The binder, an antibody Fv, covered a patch of isopentenyl-diphosphate Delta-isomerase made up of the C-terminal helix, a neighbouring helix and the adjoining strands. All structures and binding effects here were model predictions, and experiments might show something different.

Target sequence: MEDILLVDEDDNIIGKEEKLSAHKSGKLHRAFSVFVFNSKKELLIQKRAQGKYHSAGLWSNTCCSHPVTEDTKKEAEERLKEEMGFSCELEELFSFIYEIEFKNGLKEHEFDHVFKGKYNGPVMPNIKEVMNYKWVAPEKLHEDIKKNPGSYTHWLKLCLSRVISFS

Starting design: VH: QVQLVQSGAEVKKPGSSVKVSCKASGYDDIWGSLSWVRQAPGQGLEYLGYIVYLLGDENYNDKFKGRVTITADKSTSTAYMELSSLRSEDTAVYYCARLVVDDEKDKYDVWGQGTMVTVSS VL: DVVMTQSPLSLPVTLGQPASISCRSSQSEGKGIIKFLLYWFQQRPGQSPRRLIYKVSNRVSGVPDRFSGSGSGTDFTLKISRVEAEDVGVYYCMQTPQDPDTFGQGTKLEIK

Binder residues carry HC (heavy chain) or LC (light chain), and unprefixed residues belong to the target. Numbering is sequential along each chain. Each mutant was compared with its parent, the best design at the time.

HC V52I was paired with LC I33T. The valine had rested against I164 and S165, while the LC isoleucine had no steady contact. Swapping in the pair left a far weaker predicted binder. The mutant could not be placed reliably on the target, so its contacts offered no explanation.

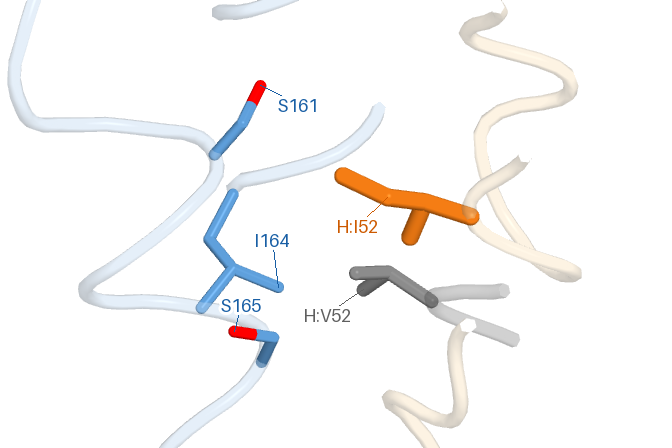
HC V52I near S161, I164 and S165, with the old side chain gray, the new one orange and target residues blue. In every panel, a dashed line is a polar contact in that particular model; the discussion ignores those that don't recur across predictions.

LC I34F came with LC D101F. The isoleucine had grazed S95 and F111, and the aspartate R162. In the model, the pair appeared to leave the Fv better at binding, and this mutant became the parent. LC F34 lay against F96 and R162, LC F101 met F166, and LC K35 gained a backbone hydrogen bond with S95. Covering target aromatics with new rings probably helped, though neither substitution was tested alone.

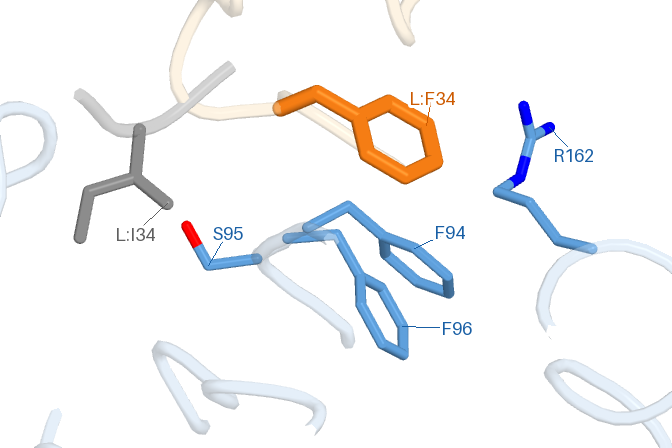
LC I34F near F94, S95, F96 and R162, with the old binder laid onto the new pose.

HC L55F was combined with LC E29L. The leucine, in CDR-H2, had touched P138, E139, H142, S161 and I164; the glutamate had no steady partner. The substitutions sharply reduced predicted affinity. The phenylalanine also reached L160, but hydrogen bonds from HC S33 to S165 and LC P97 to R162 disappeared. The larger ring may have shifted the Fv.

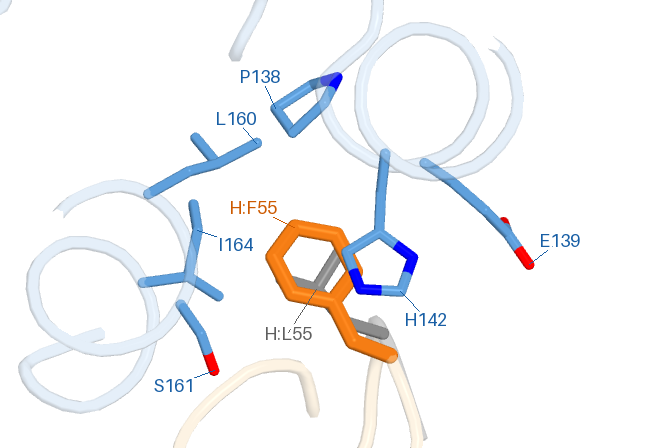
HC L55F among P138, E139, H142, L160, S161 and I164.

LC K35H replaced a CDR-L1 lysine that had a salt bridge to D11, a backbone hydrogen bond with S95 and contact with F111. What it did, basically, was reduce predicted binding. Histidine kept only F111, probably being too short and too weakly charged to stand in for lysine.

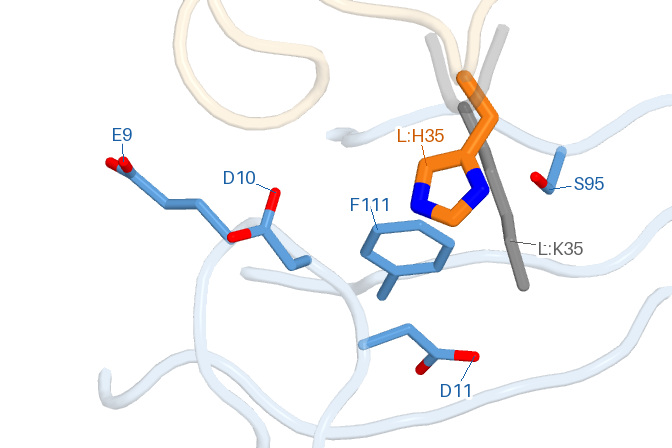
LC K35H near E9, D10, D11, S95 and F111.

HC S33N changed a CDR-H1 serine that sat against S165 and hydrogen-bonded to it through backbone and side chain. Grafting it onto the parent improved the modelled grip, and it was carried forward. Asparagine made the same kinds of contact, while HC L54 regained I164. The amide may have fitted better, but the contacts did not clearly explain the gain.

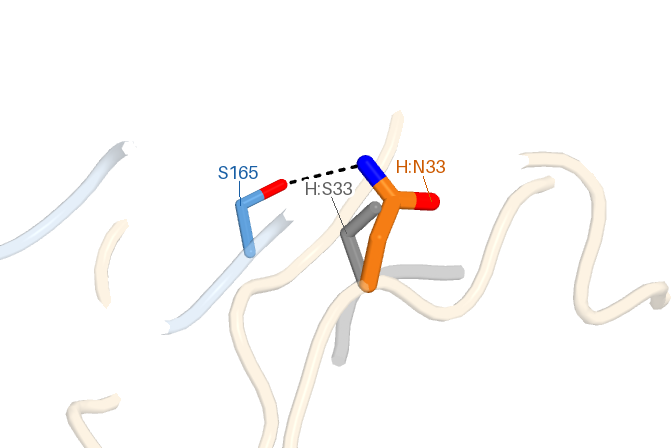
HC S33N beside S165.

LC K35H was tried on this new parent, where the lysine bonded to the S95 backbone and touched F111. The swap left a weaker predicted binder. Histidine again kept F111 and lost S95. With no D11 salt bridge to lose here, the backbone bond looked like the common cause.

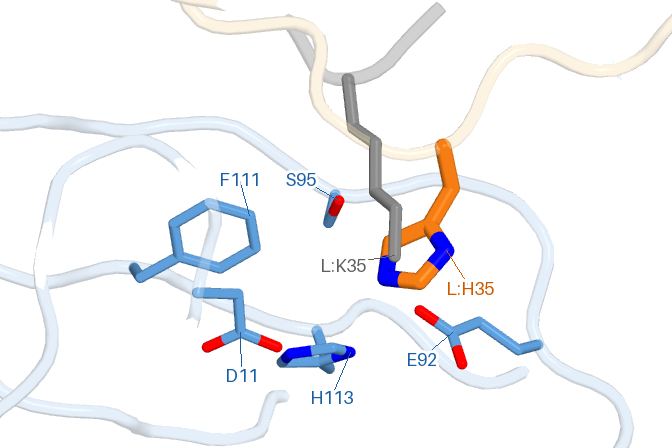
LC K35H near D11, E92, S95, F111 and H113.

HC W31A accompanied LC P97Y. The tryptophan had spanned F37, K41, P138, I164 and S167; the proline had touched F166 and bonded to R162 through its backbone. In the model, the mutant appeared far worse at binding. Alanine only brushed I164, and tyrosine R162. Losing the indole's broad surface was probably costly, but its share could not be separated from the proline's.

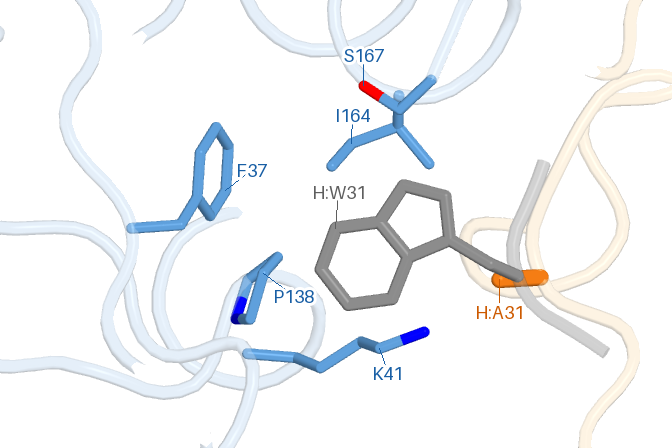
HC W31A among F37, K41, P138, I164 and S167.

HC V52I was paired with LC E29L. The valine had contacted I164 and S165, and the glutamate nothing consistently. The substitutions greatly reduced computed affinity. Isoleucine traded I164 for S161, while HC L55 lost P138 and HC D57 no longer rested on H142. There may have been little room for an extra methyl group.

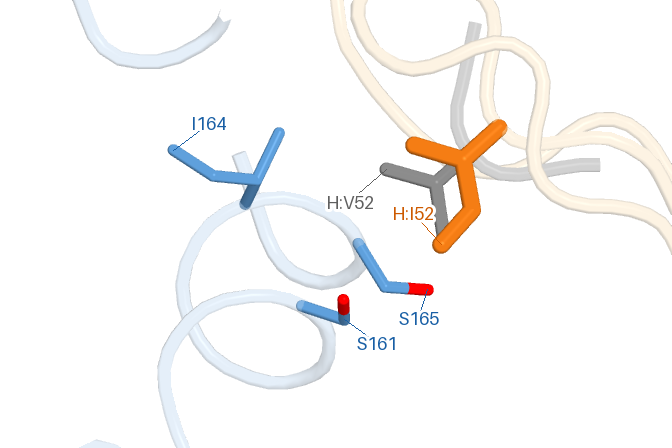
HC V52I beside S161, I164 and S165.

HC N33Q lengthened the asparagine that bonded to S165. Its effect was to reduce predicted binding. Glutamine kept the S165 interactions, but HC L55 lost P138, suggesting that the longer side chain nudged the neighbouring loop.

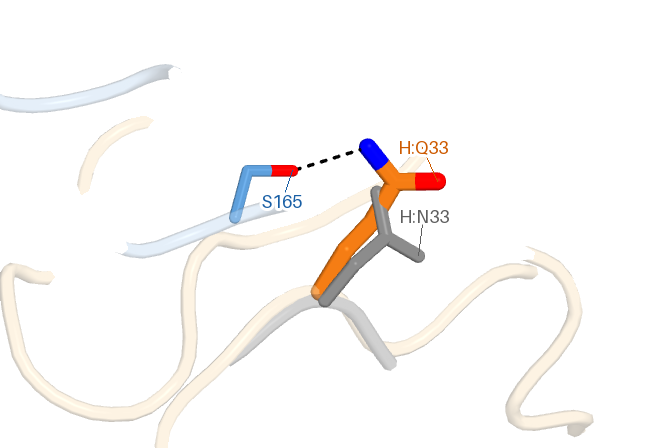
HC N33Q beside S165.

HC L55F and LC E29L were repeated on the current parent, with the leucine still bridging both helices and the glutamate unengaged. Grafting them on greatly loosened the modelled grip. The ring again reached L160, while LC T96 and LC P97 lost F166, consistent with a shift across the interface.

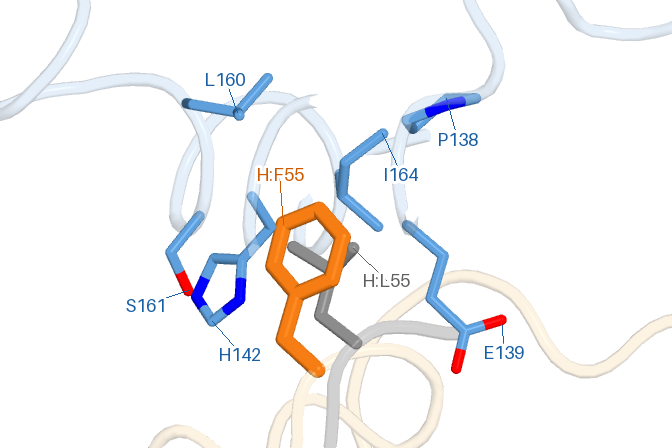
HC L55F near P138, E139, H142, L160, S161 and I164.

HC L55F, at that same site between the helices, was next combined with LC F36S, whose phenylalanine had no steady target contact. Swapping in both left a weaker predicted binder. HC F55 added L160 and the serine stayed unengaged, so the contacts did not explain the loss.

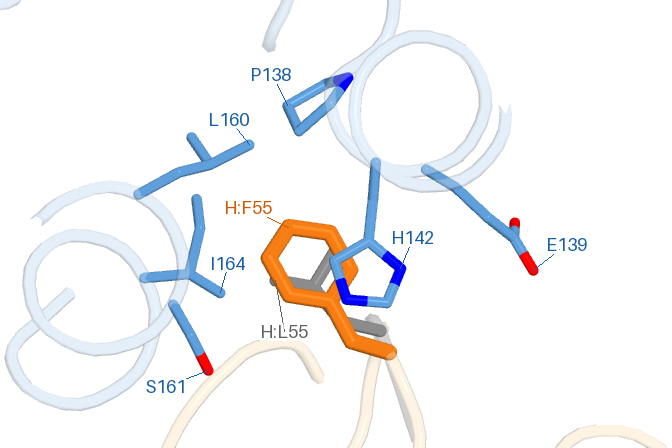
HC L55F with P138, E139, H142, L160, S161 and I164.

HC L55F with LC K35H altered both the helix-bridging leucine and the lysine at S95 and F111. In the model, this appeared to leave the Fv far worse at binding. The ring added L160 as HC L54 lost P138; histidine touched D11 and F111 but lacked the S95 bond. The drop exceeded that of LC K35H alone, suggesting that the phenylalanine carried a cost of its own.

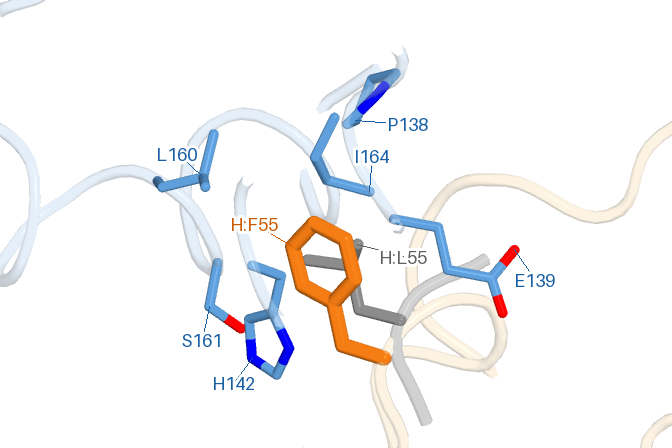
HC L55F beside P138, E139, H142, L160, S161 and I164.

HC V101A trimmed a CDR-H3 valine that had only skimmed S165, F166 and S167. It basically left predicted binding as it was, and the parent was kept. Alanine still brushed F166 and S167, and HC D102 gained a backbone hydrogen bond with F166. The valine side chain probably contributed little.

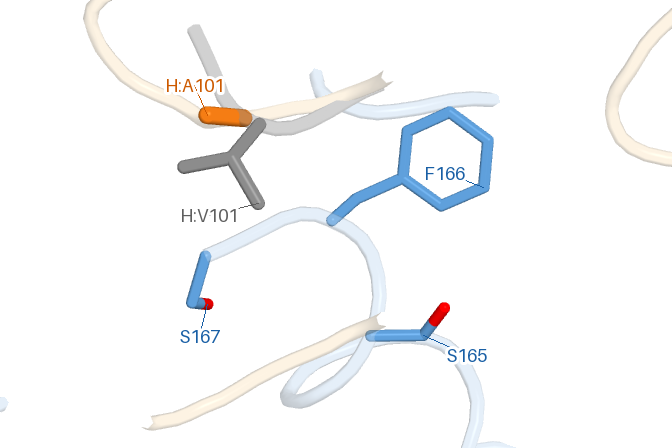
HC V101A near S165, F166 and S167.

HC N33S was combined with HC D103I. The asparagine had bonded to S165, while the aspartate had no steady contact in this parent. The substitutions reduced predicted affinity. Serine still bonded to S165, isoleucine found no partner, and LC T96 lost F166. The result fitted the earlier preference for asparagine, although HC D103I may have contributed.

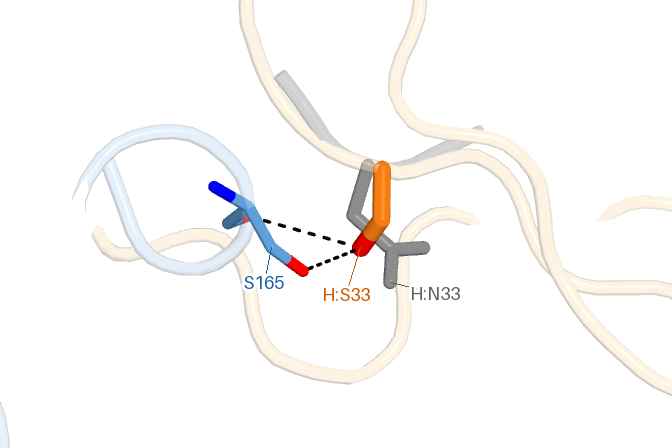
HC N33S beside S165.

HC L54Y and HC L55Y replaced adjacent leucines that both touched P138, E139 and I164, the second also reaching H142 and S161. Grafting them onto the parent greatly loosened its predicted grip. No reliable binding arrangement emerged. Two tyrosines may have been too bulky here, but there were no contacts to confirm it.

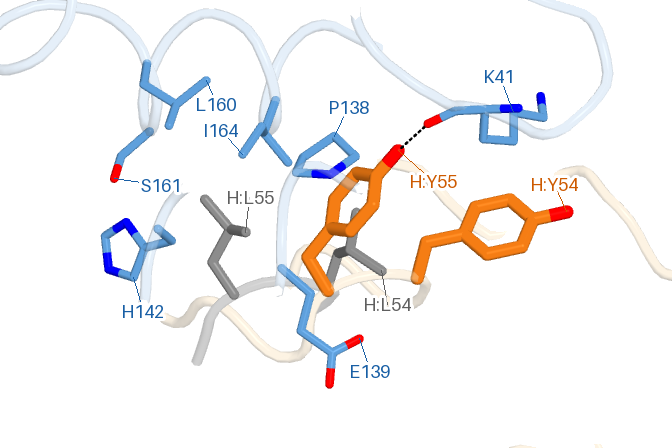
HC L54Y and HC L55Y near K41, P138, E139, H142, L160, S161 and I164.

HC D57Y replaced an aspartate that lay against H142 and S161 and hydrogen-bonded to both. The swap left a weaker predicted binder. Tyrosine touched both residues but bonded to neither, and HC N33 lost its backbone bond with S165. This polar spot apparently suited a compact hydrogen-bond acceptor.

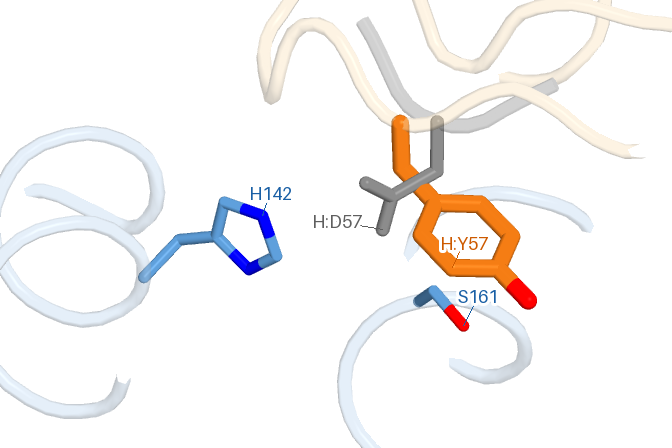
HC D57Y beside H142 and S161.

The best design carried HC S33N, LC I34F and LC D101F. It was predicted to bind far better than the start, with a confidently modelled interface.

Final design: VH: QVQLVQSGAEVKKPGSSVKVSCKASGYDDIWGNLSWVRQAPGQGLEYLGYIVYLLGDENYNDKFKGRVTITADKSTSTAYMELSSLRSEDTAVYYCARLVVDDEKDKYDVWGQGTMVTVSS VL: DVVMTQSPLSLPVTLGQPASISCRSSQSEGKGIFKFLLYWFQQRPGQSPRRLIYKVSNRVSGVPDRFSGSGSGTDFTLKISRVEAEDVGVYYCMQTPQDPFTFGQGTKLEIK

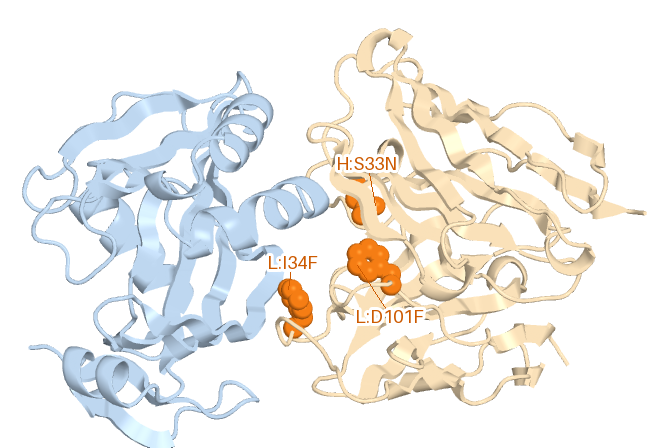
The whole final complex, with the target pale blue, the binder pale orange and side chains that differ from the start as orange spheres.

Overall, the predictions favored aromatic rings at LC 34 and LC 101, introduced together, covering F94, F96, R162 and F166. Around them, LC I33 and LC K35 paired through their backbones with the target strand at I97 and S95, while LC P97 and LC D99 held R162. On the heavy chain they favored keeping the broad HC W31 and the aliphatic HC V52, HC L54 and HC L55 around I164. The polar sites preferred asparagine at HC 33, over serine or glutamine, for S165, and aspartate at HC 57 for H142 and S161. The predictions argued against histidine at LC 35, against replacing HC W31 and LC P97 together, and against added bulk in CDR-H2. Every mutant that enlarged a side chain in that loop was computed to bind worse, even when the new residue touched more of the target.